# Editing a minibinder against thiamin-phosphate pyrophosphorylase

The target is thiamin-phosphate pyrophosphorylase from Cyclobacterium.

Target sequence: MKKLNIQTGKGIYLVIDPSDKPEEILFPTLEKLFTFPLSAVQIWDHFGEGQDAVAFTSKVVELAAAYDFPILVNNRWDLLKVKEVDGIHLDSIPSDLSSINAFLDKKHLIGLTVNNDLELIRQAANLGFDYVSFCSVFPTNTTQHCDLVSFDVIREAGKITDMPLFLAGGIKTENLPELQTLPHSGIALISGVMQNQDPVSALQNYFNSLQSK

Starting binder: MSRRGRRRRRRRRRRRYYRLVRRALRRLLEEAGYADALDSVDDFFDIIFAKDLPFSGENLVQLFVVKYADDAEEMEAFAEIFREALEEVDAMQ

Folding the sequences together gives this model.
């Protein structure tokens, strides 16, 4: 089971929309993106109608097999069936989480989307989540239900937990300097890379921007 | 009613519910041609009863699928049939 590649403040966590592009365009693009030293890759649960989620997930794992970053699925406990999926990212804490963990009887990465509620962050730490991702640090059209997160909440979160913190939502190379003083392990990206005309160049630009300070 | 009494009543209702789901799921899987999965249903609920595990309905479906489905066809079929079993039992409540 692979681990998060943590480089404080410099990590990139890539999120993949499985229905964004035709697979014959998407997979060659991912093959190139996976050559970067990513912190993790998440397969968003936004599968298209009739799309084979198991086959898609299996292909992503295959493309990532030579690399050290983990592959996570989103909300879909059944997709943990795919061999070499390393974990799951949850949009909320399920009320039956302790039962799920007792039933599965194996260790996998568990991440959580968090917001302005510091009690949610305390709960995630106490329940043994491996990381959290704040949604949203800037306005975005990609995730419709995320409120803007106060930077003071992010600072307070860094004081109350040692869990890796990722920042997500509306992040562009132009606004990265605003995040520089926040306690985070890196940024989570989807549309800023995947919807760019040249996703490889976009990802390179994010890495260059993070390395320059 | 005492706090201890409410917990025992809640546990009994949950265990009765799971027995009904188990019965419906076994019948529906057999009717759909998945008689080979009946031992898996029994193993699934034996674990749940032995560990006294409460689940939400959709997570119950996904956990059955993750543990017992052998391929993508079974993953889809077992999920659909299990959801049908839940709907049938829920309609009786």
């Amino acid at each position: 089971m692979k681990k998060l590649n943590i480089q404080t403040g410099k990590g990139i966590y890539l999120v993949i929309d499985p229905s964004d592009k035709p697979e014959e365009i998407l997979f060659p693009t991912l093959e190139k993106l996976f050559t970067f030293p990513l912190s993790a890759v998440q397969i968003w649960d936004h599968f298209g109608e009739g799309q084979d989620a198991v086959a898609f997930t299996s292909k992503v794992v295959e493309l990532a097999a030579a690399y050290d970053f983990p592959i996570l699925v989103n909300n879909r406990w059944d997709l943990l069936k795919v061999k070499e999926v390393d974990g799951i990212h949850l949009d909320s804490i399920p009320s039956d989480l302790s039962s799920i963990n007792a039933f599965l009887d194996k260790k996998h990465l568990i991440g959580l989307t968090v917001n302005n509620d510091l009690e949610l962050i305390r709960q995630a730490a106490n329940l043994g989540f491996d990381y959290v991702s704040f949604c949203s640090v800037f306005p975005t059209n990609t995730t419709q239900h995320c409120d803007l997160v106060s930077f003071d909440v992010i600072r307070e979160a860094g004081k109350i937990t040692d869990m890796p913190l990722f920042l997500a939502g509306g992040i562009k190379t132009e606004n990265l300097p605003e995040l520089q003083t926040l306690p985070h392990s890196g940024i989570a990206l989807i549309s800023g890379v995947m919807q760019n005309q040249d996703p490889v160049s976009a990802l390179q630009n994010y890495f260059n921007s993070l390395q320059s300070k | 009613m005492s706090r201890r009494g409410r917990r025992r009543r809640r546990r009994r209702r949950r265990r009765r519910y799971y027995r009904l789901v188990r019965r419906a799921l076994r019948r529906l899987l057999e009717e759909a041609g998945y008689a080979d999965a009946l031992d898996s249903v029994d193993d699934f609920f034996d674990i749940i009863f032995a560990k006294d595990l409460p689940f939400s309905g959709e997570n119950l479906v996904q956990l059955f699928v993750v543990k017992y489905a052998d391929d993508a066809e079974e993953m889809e079929a077992f999920a659909e049939i299990f959801r049908e079993a839940l709907e049938e039992v829920d309609a009786m409540q």

Every structure and outcome here reflects a computer prediction of the interface, and none is a laboratory measurement.

## 1. What does A69D do in the loop after the binder's third helix?

It ranks far lower than the starting binder, which remains the parent sequence, the best design so far. The backbone of A69 hydrogen-bonds to target K81. Aspartate could in principle pair with that lysine, but the variant cannot be placed reliably on the target, so the cause is unclear.

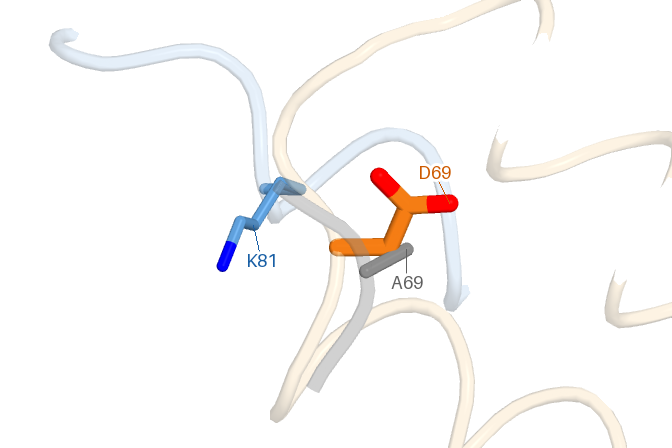
A69D laid onto the earlier pose beside target K81, with the old side chain gray, the new one orange and the target blue. The close-ups each come from a single predicted structure, whose polar contacts are dashed; the text counts only contacts that most of the models share.

## 2. How does V65K fare in the third helix?

V65K makes a poorer predicted binder. Like valine, lysine rests against target D78, and it adds a salt bridge there. However, binder Q62 loses its hold on target W77 and D78, and binder V66 leaves target L80. The charge pair may not repay the disturbance to its neighbours.

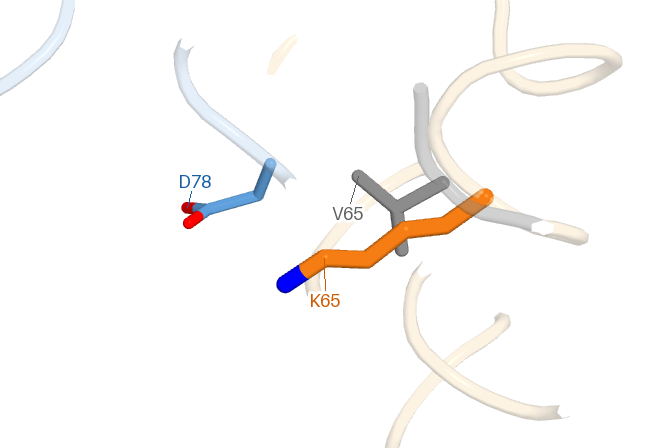
V65K beside target D78.

## 3. What follows from F55R, in the loop before the third helix?

The design ranks far lower. Phenylalanine lies against target D96, S99, I100 and F103, whereas arginine finds no lasting partner. Hydrogen bonds from binder K51, P54 and the S56 backbone also vanish. A charged side chain probably suits this partly oily patch badly and unsettles the loop.

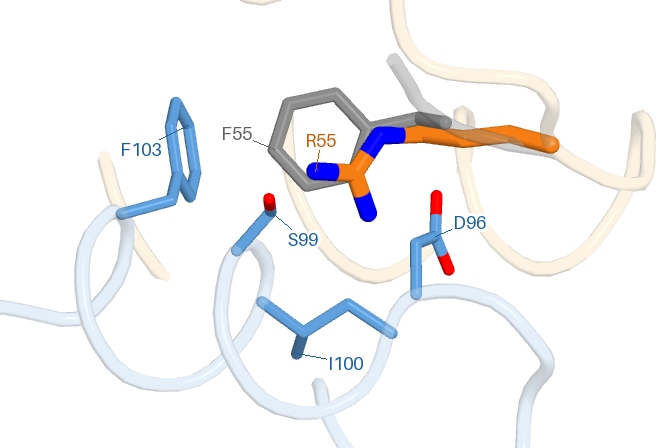
F55R with target D96, S99, I100 and F103.

## 4. What happens when L53I, P54I, V65A and A69G come together?

They give a much poorer predicted binder. In the parent sequence, loop residues 53 and 54 meet target S99, with L53 also reaching F103, while binder V65 and A69 meet target D78 and K81. No dependable arrangement emerges for the variant. Removing proline and adding glycine may loosen the loops, but no single edit can be blamed.

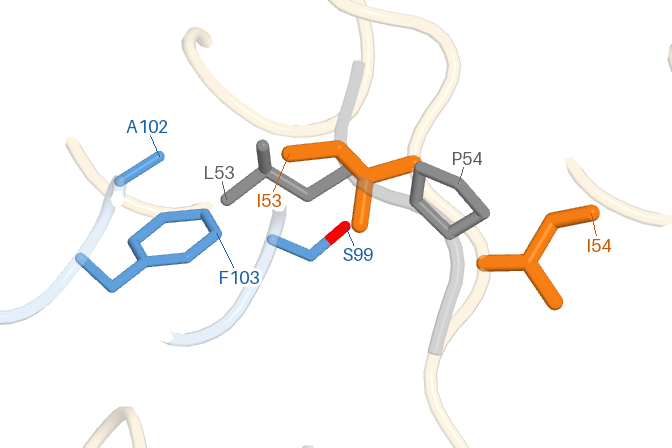
L53I and P54I near target S99, A102 and F103.

## 5. How does N59S affect the early part of the third helix?

N59S ranks far higher and enters the parent sequence. Serine keeps asparagine's hydrogen bond to target D96 and its contact with I100, although binder positions 55 and 59 no longer press against D96. A smaller polar group may make the bond with less crowding, but the contacts alone do not explain so large a gain.

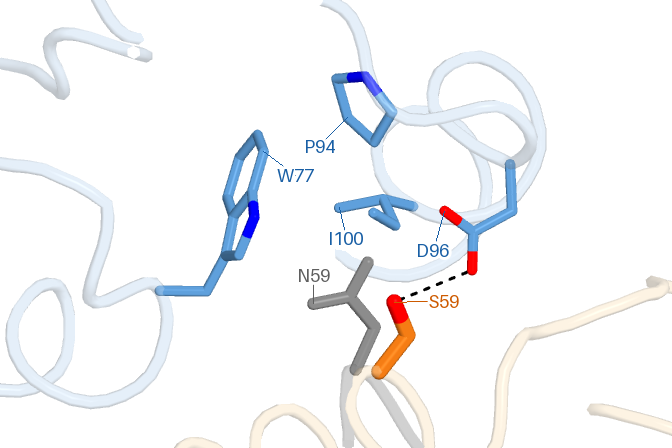
N59S among target W77, P94, D96 and I100.

## 6. What does Q62R do a turn further along?

It ranks lower. Glutamine touches target W77 and D78 and hydrogen-bonds to the W77 backbone. Arginine bonds to the target's N75 backbone instead and forms a salt bridge with D78, but it also comes up against R76. Repulsion between the arginines may outweigh the new attraction.

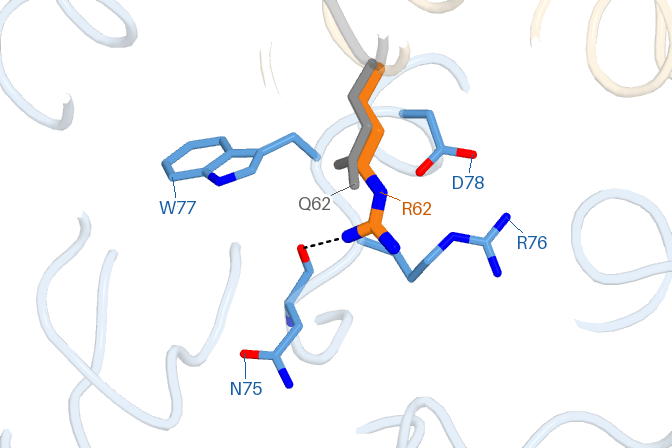
Q62R with target N75, R76, W77 and D78.

## 7. How do L53Y, F55Y, Q62M and K67T fare as a set?

The set ranks far lower. Beforehand, the binder's L53 and F55 cover the target around S99 and I100, Q62 bonds to target W77, and K67 lies against target F103. Afterwards the binder's position is too uncertain to read contacts from, and the effects of the edits cannot be separated.

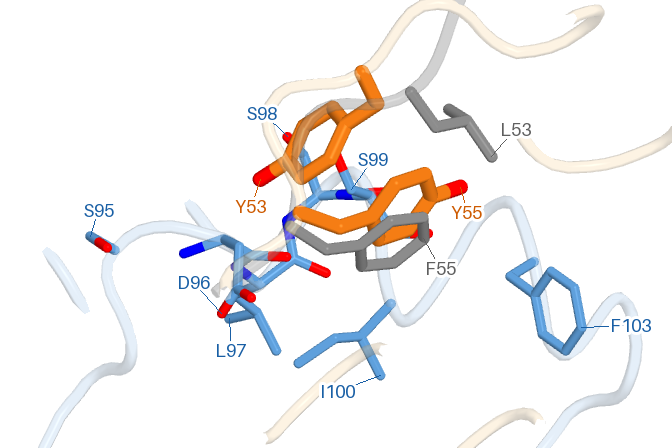
F55Y and L53Y laid onto the earlier pose, near target D96, S99, I100 and F103.

## 8. What comes of combining F55Y, Q62Y, L63M and V66Y?

The result is a poorer predicted binder. In the loop, Y55 gains a hydrogen bond to the target's S99 backbone and trades I100 for F103. In the third helix, Y62 loses the bond to target W77, M63 adds contact with that tryptophan, and Y66 exchanges target D78 for L104. The added bulk may fit less comfortably, though no edit is isolated.

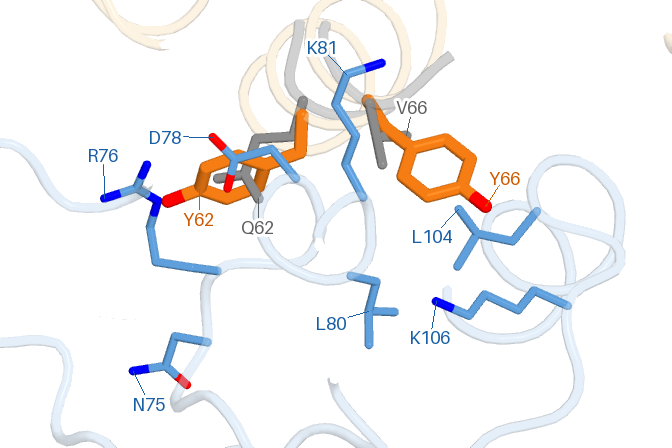
V66Y and Q62Y near target R76, D78, L80, K81 and L104.

## 9. What does the loop edit P54L do?

It leaves the ranking about the same. Position 54 hydrogen-bonds to target S99 through its backbone, which leucine preserves, so the side chain probably matters little. Nearby, binder F55 regains target D96 while binder S59 loses target I100. The parent sequence keeps proline.

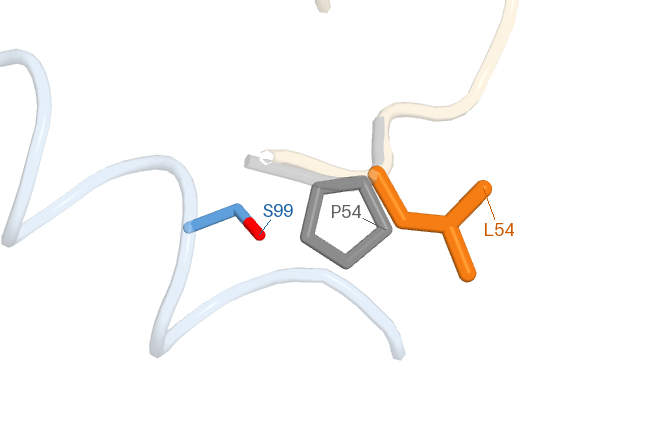
P54L beside target S99.

## 10. How does Q62H fare in the third helix?

It ranks about level with the parent sequence and is not kept. Histidine gives up the hydrogen bond to target W77, but still touches W77 and D78 and adds R76. Either that bond contributes little or the ring's contacts make up for it.

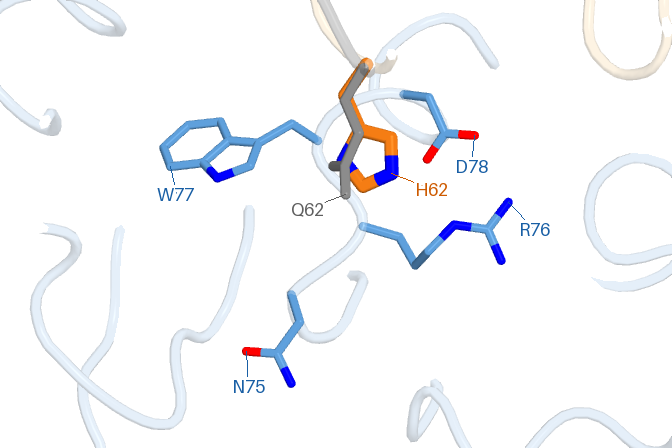
Q62H with target N75, R76, W77 and D78.

## 11. What happens with F44Y, L53P, L63Y and K67Q?

This is a far poorer predicted binder. F44 in the second helix and L63 and K67 in the third all surround target F103, while binder L53 touches target S99. The variant has no trustworthy placement. Disruption around F103 is plausible, as is a loop distorted by proline, but neither is established.

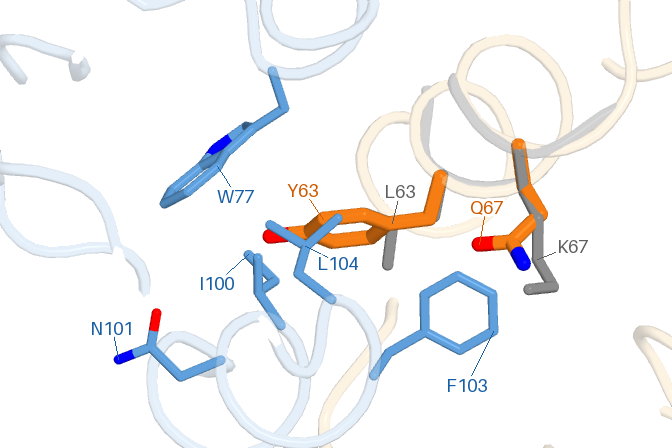
L63Y and K67Q laid onto the earlier pose, near target W77, I100, F103 and L104.

## 12. What does V66L do late in the third helix?

V66L makes a better predicted binder and joins N59S in the parent sequence. Leucine meets the same target residues as valine, D78, L80 and K81, and keeps the backbone hydrogen bond to K81. Binder L63 loses contact with target L104. The longer nonpolar side chain may fill the site more snugly, though no new partner accounts for the gain.

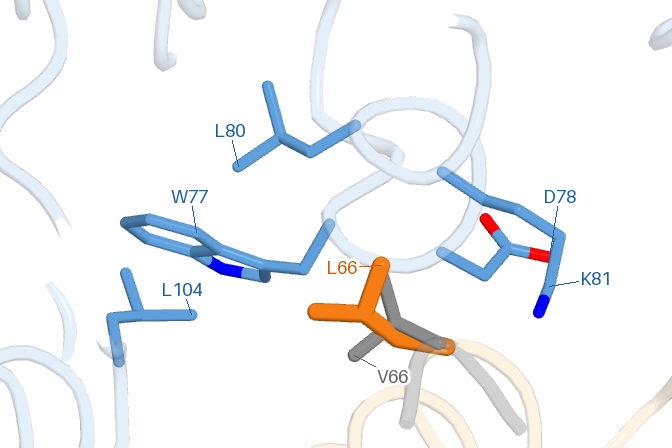
V66L among target W77, D78, L80, K81 and L104.

## 13. How does E88V in the fourth helix affect the design?

The ranking is essentially unchanged, and the edit is dropped. Neither glutamate nor valine stays in touch with the target, which probably explains why removing the charge matters so little.

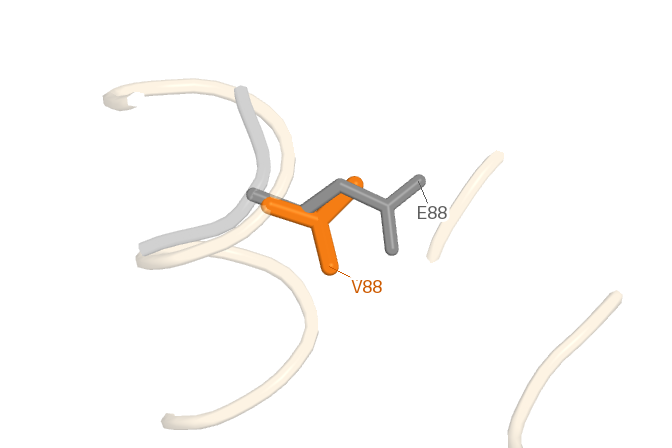
E88V, with no target residue close enough to be drawn.

## 14. What does Q62H do with L66 now in place?

Again the design ranks about the same, and glutamine stays. Histidine replaces the hydrogen bond to target W77 with contact spread across R76, W77 and D78. The repeat suggests that position 62 can manage without that particular bond.

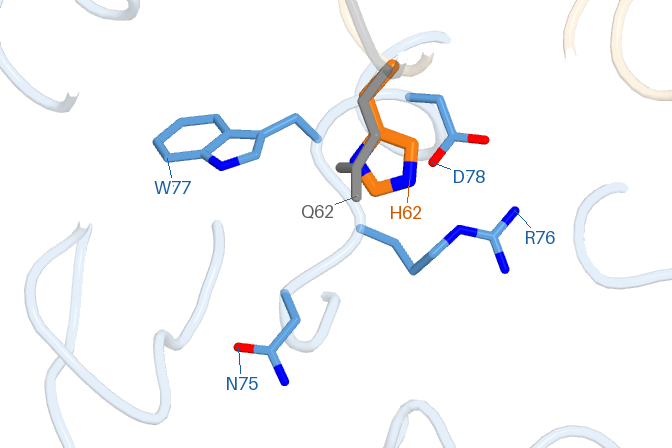
Q62H beside target N75, R76, W77 and D78.

## 15. How do I48V, P54A, F55L and S56R fare together?

They rank higher, and all four pass into the parent sequence. Position 48, in the second helix, has no consistent target contact either way. In the loop, A54 keeps the backbone bond to target S99. L55 still covers target S99 and I100 but releases F103, which binder L53 now reaches. Binder Q62 also regains target D78.

R56 keeps its backbone bond to target D96 and replaces serine's side-chain hydrogen bond with close contact and a salt bridge. That charge pair is an appealing explanation, but the credit belongs to the group.

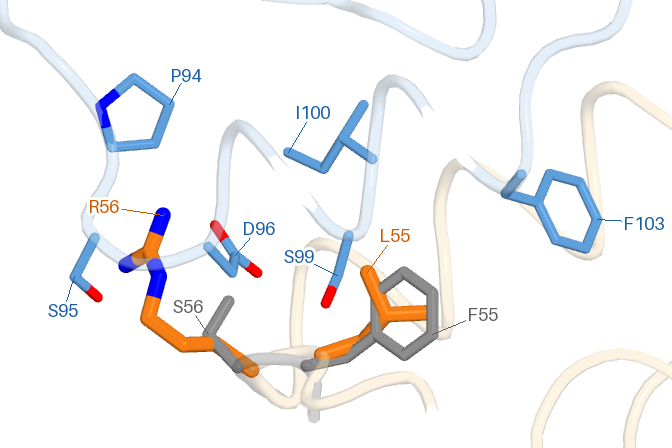
F55L and S56R near target D96, S99, I100 and F103.

## 16. What follows from L53H in the same loop?

L53H is a poorer predicted binder. Leucine lies against target S99 and F103, while histidine shifts to A102 and F103. Binder K51 loses its hydrogen bond to the target's A102 backbone, and binder Q62 leaves target D78. The more polar ring may seat the loop less well.

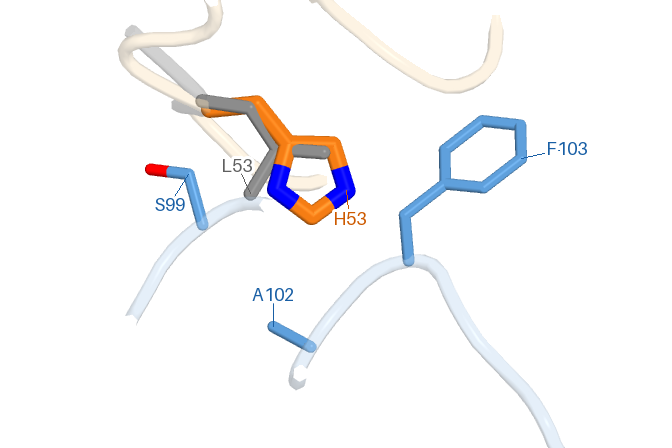
L53H with target S99, A102 and F103.

## 17. What does M75Q do in the fourth helix?

It ranks about even with the parent sequence, which keeps methionine. M75 spans target V54, D78 and K81, whereas glutamine retains only V54. The lost contacts appear to contribute little.

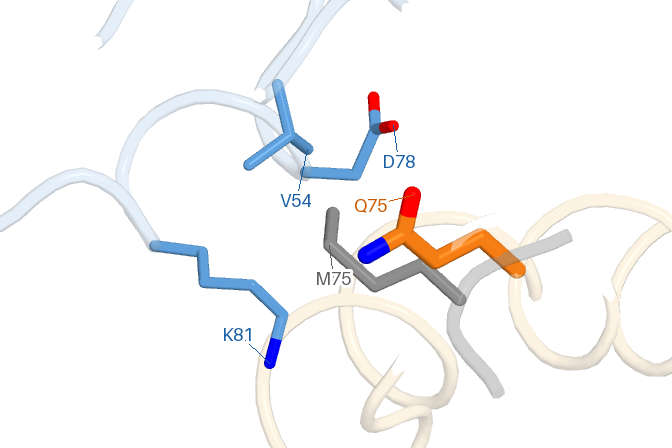
M75Q with target V54, D78 and K81.

## 18. What comes of L53I, A54K, L66F and A72V?

The combination ranks far lower and is set aside. In the parent sequence, loop residues 53 and 54 engage target S99, L66 sits against target D78, L80 and K81, and A72 in the fourth helix only grazes target D52 and V54. The prediction settles on no reliable complex for the variant. Crowding by phenylalanine is one possibility, but any of the edits could contribute.

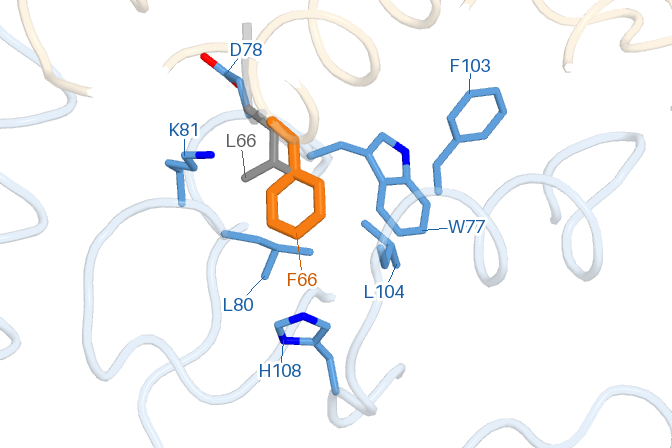
L66F near target W77, D78, L80, K81 and L104.

## Which design comes out on top, and what does this target want?

The best design is the one from step 15. It carries I48V, P54A, F55L, S56R, N59S and V66L, and it ranks far higher than the start, with a confidently predicted interface.

Final binder: MSRRGRRRRRRRRRRRYYRLVRRALRRLLEEAGYADALDSVDDFFDIVFAKDLALRGESLVQLFVLKYADDAEEMEAFAEIFREALEEVDAMQ

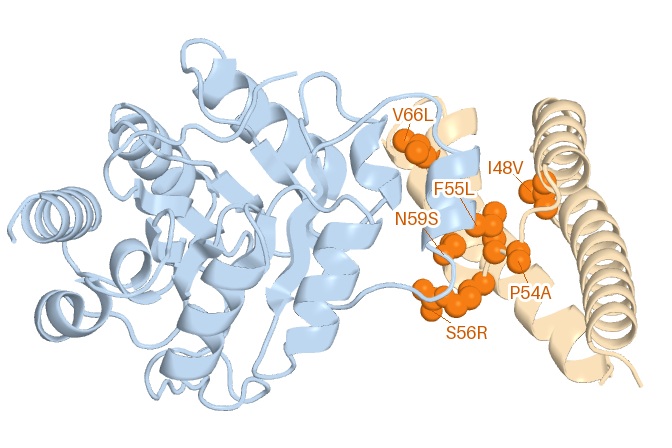
The final complex, with the target pale blue, the binder pale orange and the side chains that differ from the start as orange spheres.

The predictions favor an interface carried by the binder's third helix and the loop before it. Target I100 and F103 take nonpolar cover, supplied by binder F44, I47, L53, L55 and L63, with the long side chain of K67 alongside. Position 55 accommodates phenylalanine or leucine, and position 66 prefers leucine to valine against target D78, L80 and K81.

Target D96 takes polar partners. Serine at binder position 59 gives the largest gain from a single edit, and arginine at 56 belongs to a favorable group. Backbone hydrogen bonds from binder positions 54, 56, 66 and 69 add further links, as does the bond from K51 to target A102. There is some freedom at binder positions 54, 75 and 88, and 62 accepts glutamine or histidine.

The predictions disfavor arginine at binder position 55, histidine at 53 and aspartate at 69. They also disfavor arginine at 62 and lysine at 65, even though each forms a salt bridge with target D78. Every combination that brings tyrosine or phenylalanine into the interface ranks lower, which argues for caution with added aromatic bulk without proving any one ring responsible.